How does a small protein grip a surface where oily side chains lie among charges and exposed loop backbone? Covering the oily parts releases water, but each polar group buried along the way needs a new partner. That is the problem posed by a four helix bundle protein from Candidatus Firestonebacteria bacterium RIFOXYC2_FULL_39_67, here paired with a 70-residue minibinder. Nothing is measured: the structures are predictions, and every statement about binding is inferred from them.

The target sequence: MKAERFEDLNIYKEARVLAKDIYEISRLPGFEKDFYLVGQIRRSAVSIMSNIAEGFERKGDKEFSQFLFIAKGSCGELRAQMDIIMDQGYVKDAPYKSIRNKSEKLNSMISNLIKYLRVK

The starting binder: MTVEEVLSRVDEDLLQAVVLYKGRQYARRNGIPFNEEAIKEGVRIFLRKSGLPPTDEIVQRLYELVEASR

This is the structural model for those sequences.
């Protein structure tokens, strides 16, 4: 019987895939030299993963919800940063749309879990 | 309500997250390992809060869905 682990959560798996994509695009020629923006979007991606994991390890619905709100905020930051990345021409349309769609899906999944945790 | 009707109304990602989280809470509260009993109780909690019937057949099917996603 498997132990419960945050790694099994679909929302965590989706956040991990998103972070992998962010690290990949941030190594692209041109984009990689914008050290500030690279640092910012990597931080946003890591924050989503970290807050899901930490919230899952908390013992109460309120605590889990609080960390999920932070993860949701980081999804928003990441989406905004992707628009800057696209405007600078650092990524092509297809990777841009793919990453934005993954972030939107993840935000929706997180929002649904927050709603569940807040209902008594 | 049939199993298929319940499945059509369930967000599987939400189900999985809730069941793993609530099943873990149940296991820790009751001093038992995170086993089939704990996961099934997570499923019952999800179903009750969702207004869906926690029949043995439905609980078993959702348990299998959650375990397959891990």
């Amino acid at each position: 019987m498997k132990a419960e682990r945050f790694e099994d959560l679909n929302i965590y798996k989706e956040a991990r895939v998103l972070a992998k994509d962010i690290y990949e695009i941030s190594r692209l020629p041109g984009f990689e030299k914008d050290f500030y923006l690279v640092g910012q979007i990597r931080r946003s991606a890591v924050s989503i993963m970290s807050n899901i994991a930490e919230g899952f390890e908390r013992k109460g619905d309120k605590e889990f919800s609080q960390f999920l709100f932070i993860a949701k905020g980081s999804c928003g930051e990441l989406r905004a940063q992707m628009d800057i990345i696209m405007d600078q021409g650092y990524v092509k349309d297809a990777p841009y749309k793919s990453i934005r769609n993954k972030s939107e899906k993840l935000n929706s999944m997180i929002s649904n879990l927050i709603k569940y945790l807040r209902v008594k | 309500m049939t199993v298929e009707e319940v499945l059509s109304r369930v967000d599987e990602d939400l189900l999985q997250a809730v069941v793993l989280y609530k099943g873990r809470q149940y296991a820790r509260r009751n001093g038992i390992p995170f086993n089939e009993e704990a996961i099934k109780e997570g499923v019952r909690i999800f179903l009750r809060k969702s207004g869906l019937p926690p029949t043995d057949e439905i609980v078993q099917r959702l348990y299998e869905l959650v375990e397959a996603s891990r």

All mutations are in the binder. Each mutant is made from the running best and compared with it, and the starting binder is the first to hold that place.

## Positions 20 and 24

What happens when the binder's second helix takes L20E and R24M? Predicted affinity decreases sharply, and no reliable pose emerges. L20 normally rests on target D8, L9 and F56, while R24 forms a salt bridge with target E57 and hydrogen bonds to nearby backbone. Putting an acid beside D8 and removing a positive charge could both be costly.

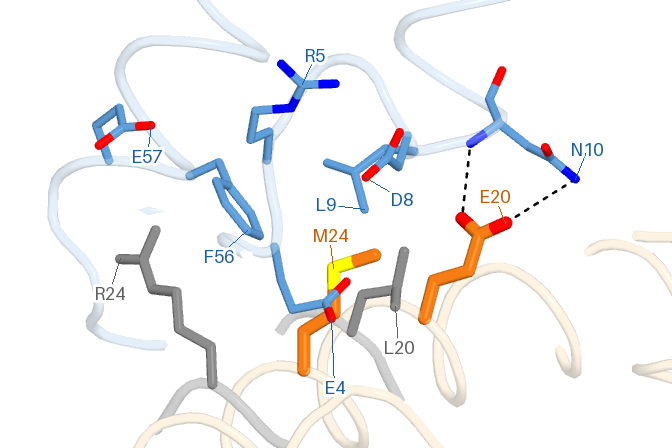
L20E and R24M near target D8, L9, F56 and E57, with old side chains gray, new ones orange and target residues blue. Each close-up shows one of several predicted models, with close polar atoms joined by dashes; the text counts only contacts that most of the models share.

## Positions 18 and 24

How do V18L and R24D fare? They bring a large decrease in predicted affinity. L18 still touches target Y116, but D24 abandons target E4, F56, E57 and R58 for a salt bridge with R5. That new pairing probably cannot repay what is lost, though the bulkier leucine may also matter.

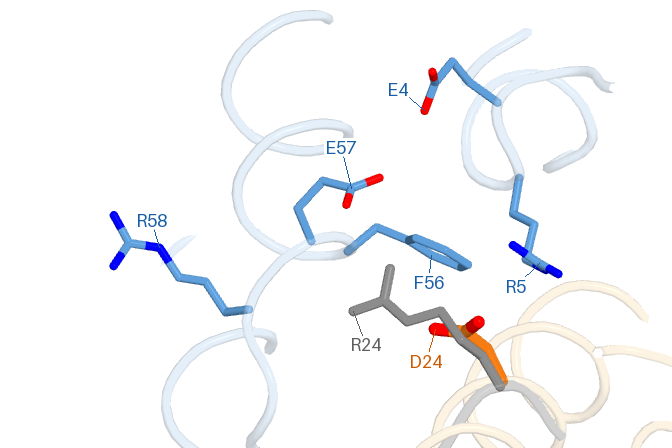
R24D with target E4, R5, F56, E57 and R58.

## Position 17

What does A17L do in the same helix? Predicted affinity decreases steeply, and the binder cannot be placed with confidence. The original alanine lies against target L113. Its methyl group presumably fills the available room, so anything larger would push the helices apart.

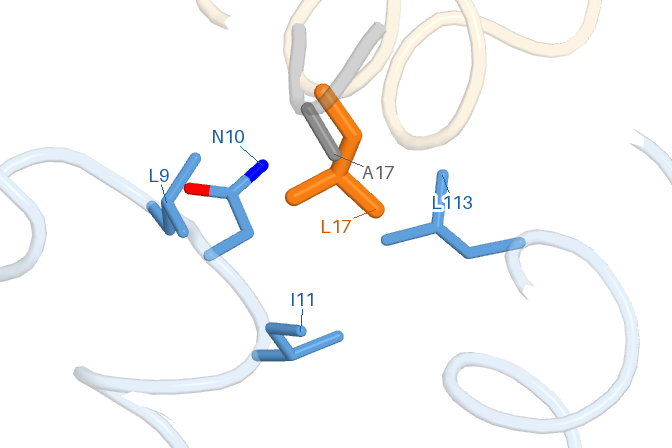
A17L with target L9, N10, I11 and L113.

## Position 21

And Y21W, one turn along? Predicted affinity increases, making this mutant the running best. Tyrosine touches target F56, D61, F64 and L117 and hydrogen bonds to the G60 backbone. Tryptophan gives up L117 and that bond, but spreads along the target's R58, K59 and G60 and hydrogen bonds to D61. Its broader ring seems to cover this loop better.

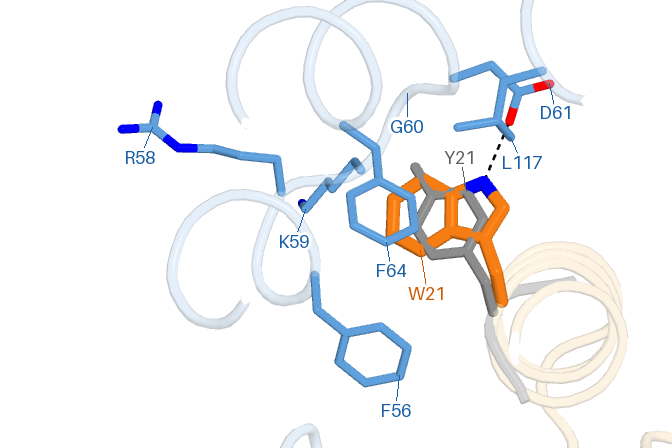
Y21W with target F56, R58 to D61, F64 and L117.

## Positions 49 and 67

What follows from K49L in the third helix and E67D in the fourth? Predicted affinity decreases. Leucine still meets target Y116 and V119, but cannot hydrogen bond to their backbone as lysine does, a plausible cost. Position 67 only grazes target K2 either way, although the binder's nearby R70 loses its salt bridge with target D8.

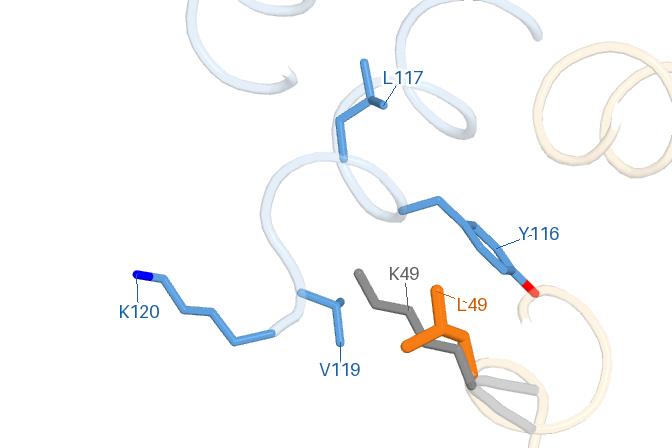
K49L with target Y116, L117, V119 and K120.

## Positions 21 and 24

Where do W21Y and R24Q lead? They lead to a decrease in predicted affinity. Tyrosine regains target L117 but no longer lies along R58 and K59, and glutamine touches target F56 without arginine's bond to its backbone. Undoing Y21W could explain this alone, leaving glutamine's share uncertain.

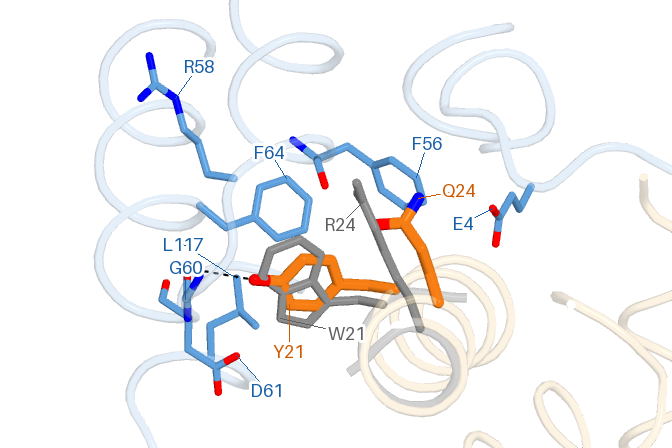
W21Y and R24Q with target E4, F56, R58, G60, D61, F64 and L117.

## Positions 14 and 20

Suppose the second helix takes L14I and L20F: what then? Predicted affinity decreases. Both side chains touch more of the target, I14 adding M109 and N112, and F20 adding A3 and E4. However, the binder's Q16 loses a hydrogen bond to target N10, and its S69 loses one to target K13. The new shapes may shift the binder off its polar partners.

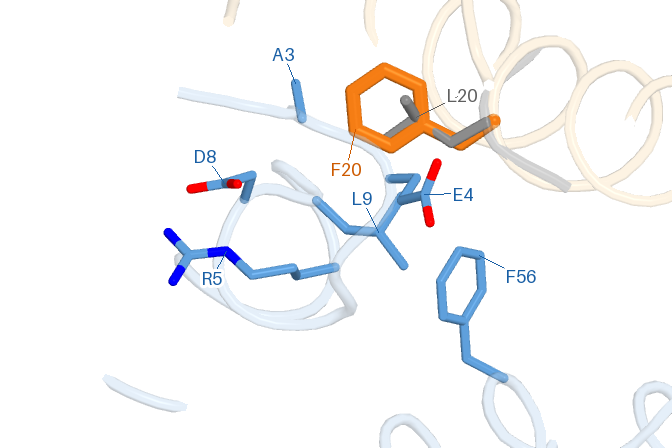
L20F with target A3, E4, D8, L9 and F56.

## Position 22

What is the effect of K22V? On its own, it decreases predicted affinity. The lysine's salt bridge with target D61 disappears, and valine merely brushes target Y116. The binder's Q25 also loses its hydrogen bonds to target K59 and D61, suggesting that lysine helps steady a wider polar network.

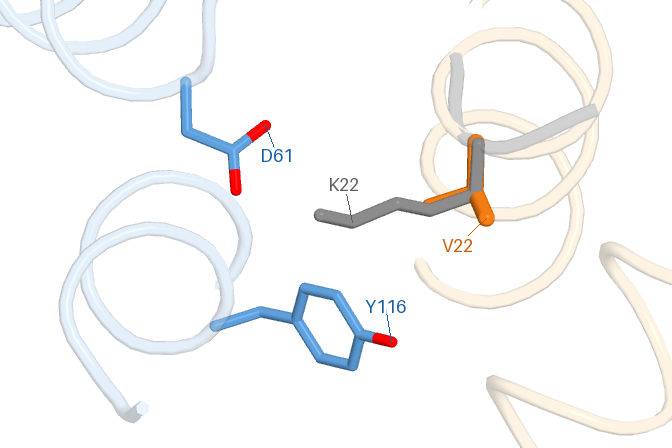
K22V with target D61 and Y116.

## Positions 67 and 70

How does the binder's tail respond to E67R and R70M? Predicted affinity stays about the same, and the running best is retained. Methionine forfeits R70's salt bridge with target D8 and its bonds to the backbone of M1 to A3, while R67 gains contact with target M1. Either these changes offset each other or the tail contributes little.

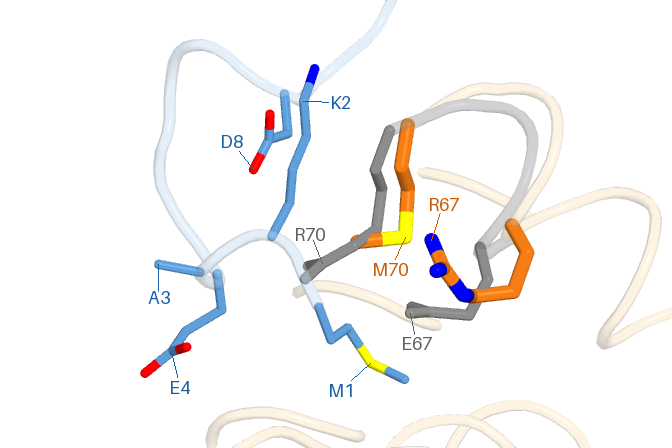
E67R and R70M with target M1, K2, A3 and D8.

## Positions 21 and 70

What about W21Y paired with R70A? Predicted affinity decreases greatly. Tyrosine again covers less of the target loop, and alanine hardly reaches target M1 and A3. The drop seems too large for W21Y alone, yet the previous mutant tolerates losing R70, so the contacts explain it only partly.

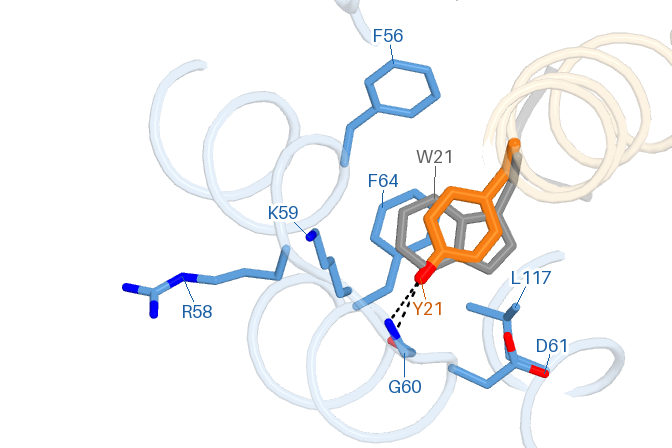
W21Y with target F56, R58 to D61, F64 and L117.

## Positions 34 and 46

What comes of F34E in a binder loop and F46M in the third helix? The result is a decrease in predicted affinity. F34 rests on target E4; glutamate gains a hydrogen bond to that residue's backbone but brings like charges together. Repulsion is the likelier cause, since position 46 only skims target Y116 before and after.

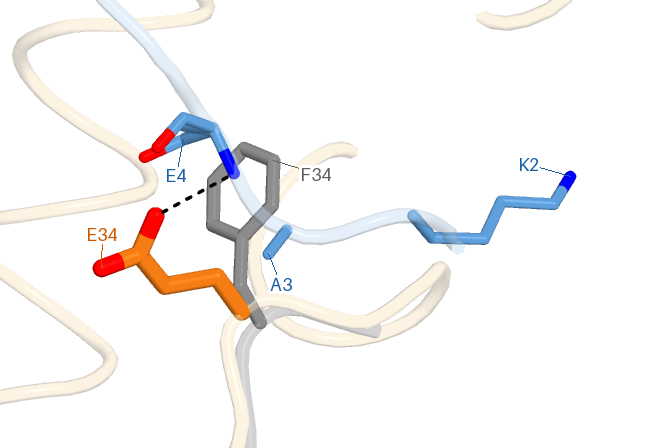
F34E with target K2, A3 and E4.

## Positions 21 and 46

How do W21L and F46Y compare with the running best? Predicted affinity decreases. Leucine keeps only target F64, losing F56, the loop and the D61 hydrogen bond, while Y46 stays at the fringe of target Y116. Oiliness alone appears insufficient at position 21.

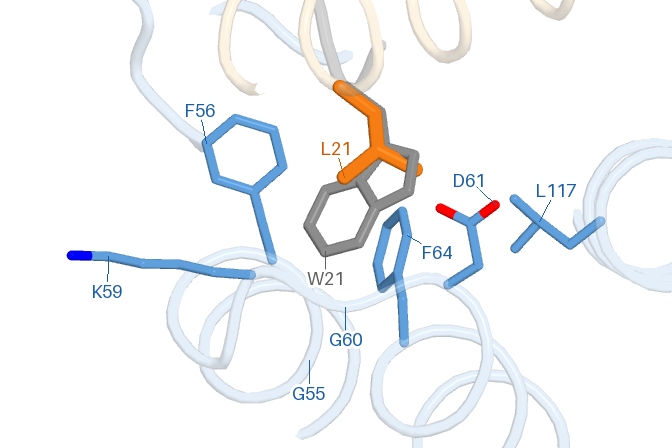
W21L with target F56, K59, G60, D61 and F64.

## Positions 18 and 24 again

What do V18A and R24K bring? Predicted affinity increases, and both mutations enter the running best. Lysine keeps arginine's contact with target E4 and its bond to the F56 backbone, and also lies against F56. Alanine still touches target Y116, now joined by the binder's L14, K22 and F46. A smaller residue may let Y116 settle closer, though neither mutation is tested alone.

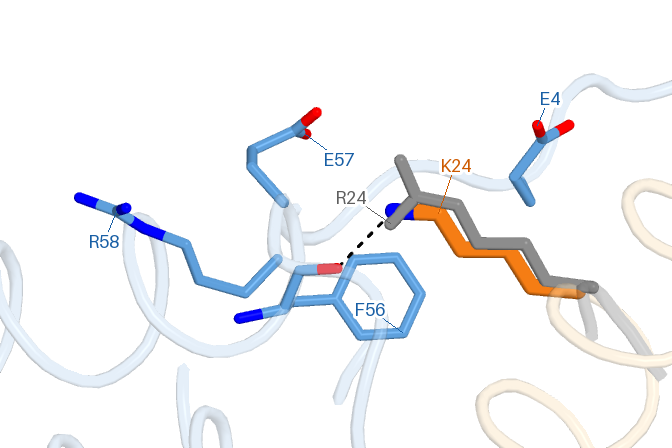
R24K with target E4, F56, E57 and R58.

## Positions 14 and 25

What if the second helix carries L14E and Q25A? Predicted affinity decreases drastically, with no trustworthy pose to inspect. L14 normally covers target L113 and Y116, an unpromising place to bury a charge. Alanine also cannot replace Q25's hydrogen bonds to the target's K59 backbone and D61, so either mutation could be responsible.

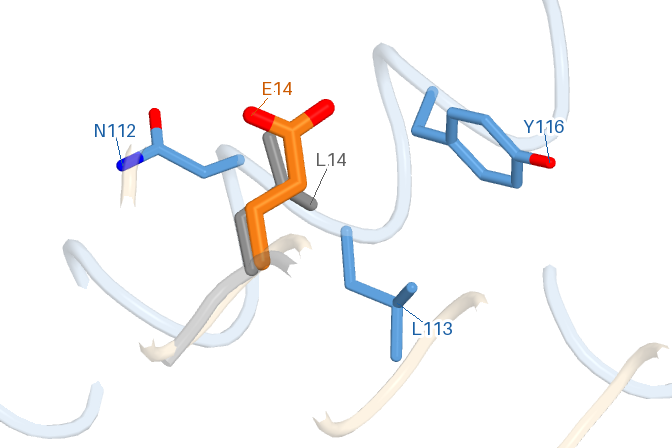
L14E with target N112, L113 and Y116.

## Positions 17 and 34

And A17I together with F34Y? The decrease in predicted affinity is large. Isoleucine reaches beyond target L113 to L9 and I11, while the binder's Q16 loses its packing on target L9 and N10 and its bond to the D8 backbone. Y34 keeps target E4 but trades A3 for M1. Given A17L, crowding at position 17 is the stronger suspect.

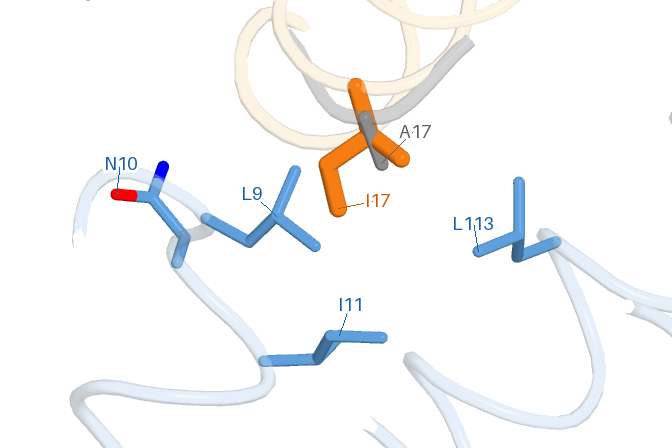
A17I with target L9, N10, I11 and L113.

## Positions 18 and 35

How do A18T and the loop mutation N35T turn out? Predicted affinity decreases. T35 gains contact with target M1, and T18 still meets target Y116, but the binder's L14 and F46 lose that ring. This fits the idea that a branched residue at 18 holds Y116 away.

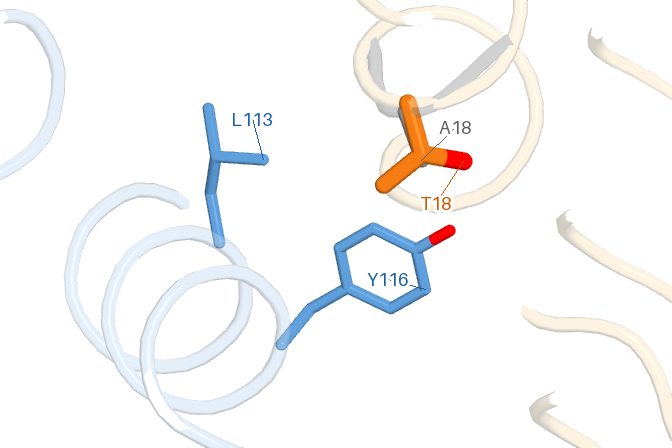
A18T with target L113 and Y116.

## Positions 16 and 19

What do Q16N and V19A do to the second helix? They increase predicted affinity, and both are carried into the running best. Asparagine keeps the bonds to the target's D8 and N10 backbone, though not to the N10 side chain, and position 19 has no stable contact either way. The binder's L20 regains target D8, and its R28 pairs with target E4. Closer seating is possible, but the contacts do not settle the cause.

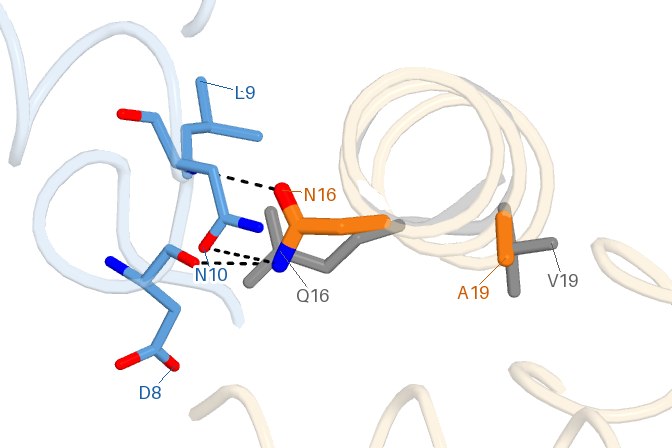
Q16N and V19A with target D8, L9 and N10.

## Positions 21 and 24 again

What happens with W21Y and K24Y? Predicted affinity decreases by a wide margin. Y21 again covers less of the target loop. Y24 touches target R5 and hydrogen bonds to E57, but loses E4 and the F56 backbone bond, and the binder's R28 loses its salt bridge. A rigid, neutral ring probably adds to the cost of removing tryptophan.

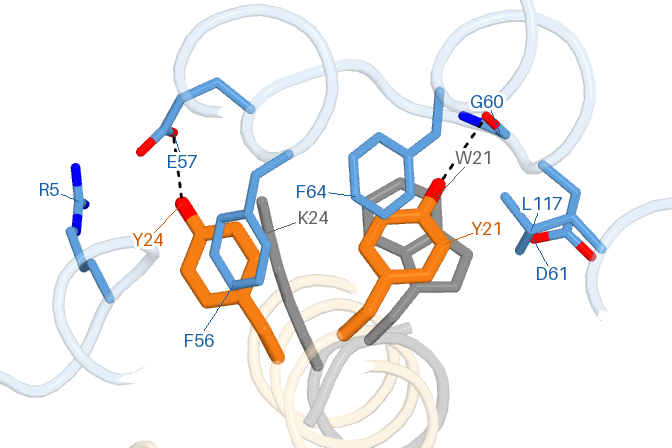
W21Y and K24Y with target R5, F56, E57, G60, F64 and L117.

## Positions 24 and 49

What is the outcome of K24T with K49L? Predicted affinity decreases. Threonine scarcely reaches target F56, and leucine again touches target Y116 and V119 without bonding to their backbone. Both mutations remove an amine that serves the target's main chain, so both may contribute.

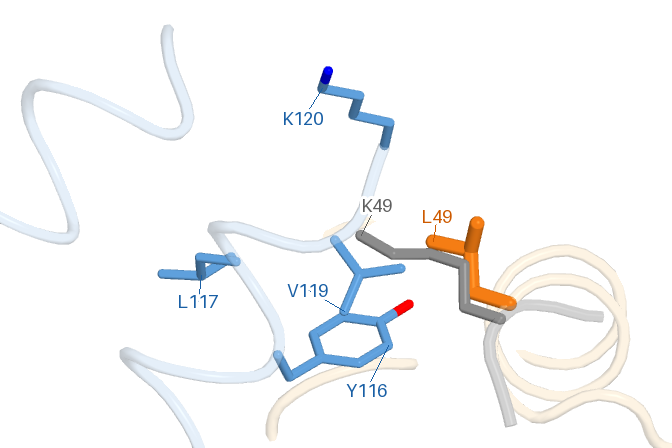
K49L with target Y116, L117, V119 and K120.

## What this target wants

The best design overall carries Q16N, V18A, V19A, Y21W and R24K. Its predicted affinity is far higher than the starting binder's, and its interface is modelled with confidence.

Its sequence: MTVEEVLSRVDEDLLNAAALWKGKQYARRNGIPFNEEAIKEGVRIFLRKSGLPPTDEIVQRLYELVEASR

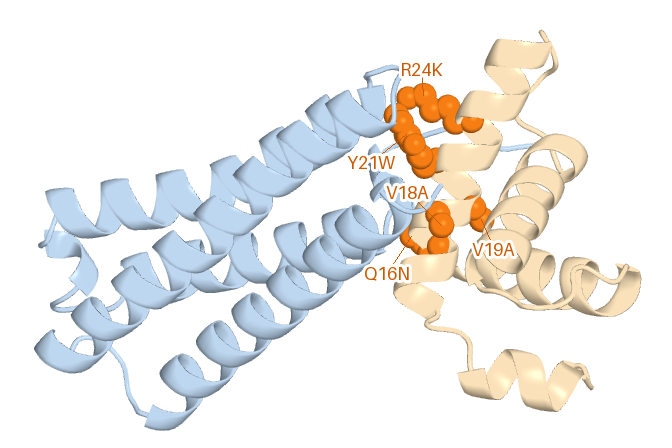
The whole final complex, with the target pale blue, the binder pale orange and side chains that differ from the start as orange spheres.

The predictions favor an interface carried by the binder's second helix. It needs alanine at 17 against target L113, and seems to prefer alanine at 18 against target Y116, flanked by leucines at 14 and 20. Tryptophan suits position 21, covering target F56, F64 and the intervening loop while bonding to D61.

Around this core, the predictions favor polar side chains with the right reach: asparagine at 16 for the target's D8 and N10 backbone, K22 and Q25 for target D61, K24 for the target's F56 backbone, R28 for target E4, and K49 for the target's Y116 and V119 backbone. F34 offers a neutral surface to target A3 and E4, while the tail looks more negotiable. The evidence is firmest at 17, 21 and 22, where mutations are tested alone.

The predictions argue against bulk at 17 and 18, acids at 14, 20, 24 and 34, smaller side chains at 21, and giving up the positive charges at 22, 24 and 49. Above all, they disfavor extra packing gained at the expense of hydrogen bonds to the target's backbone.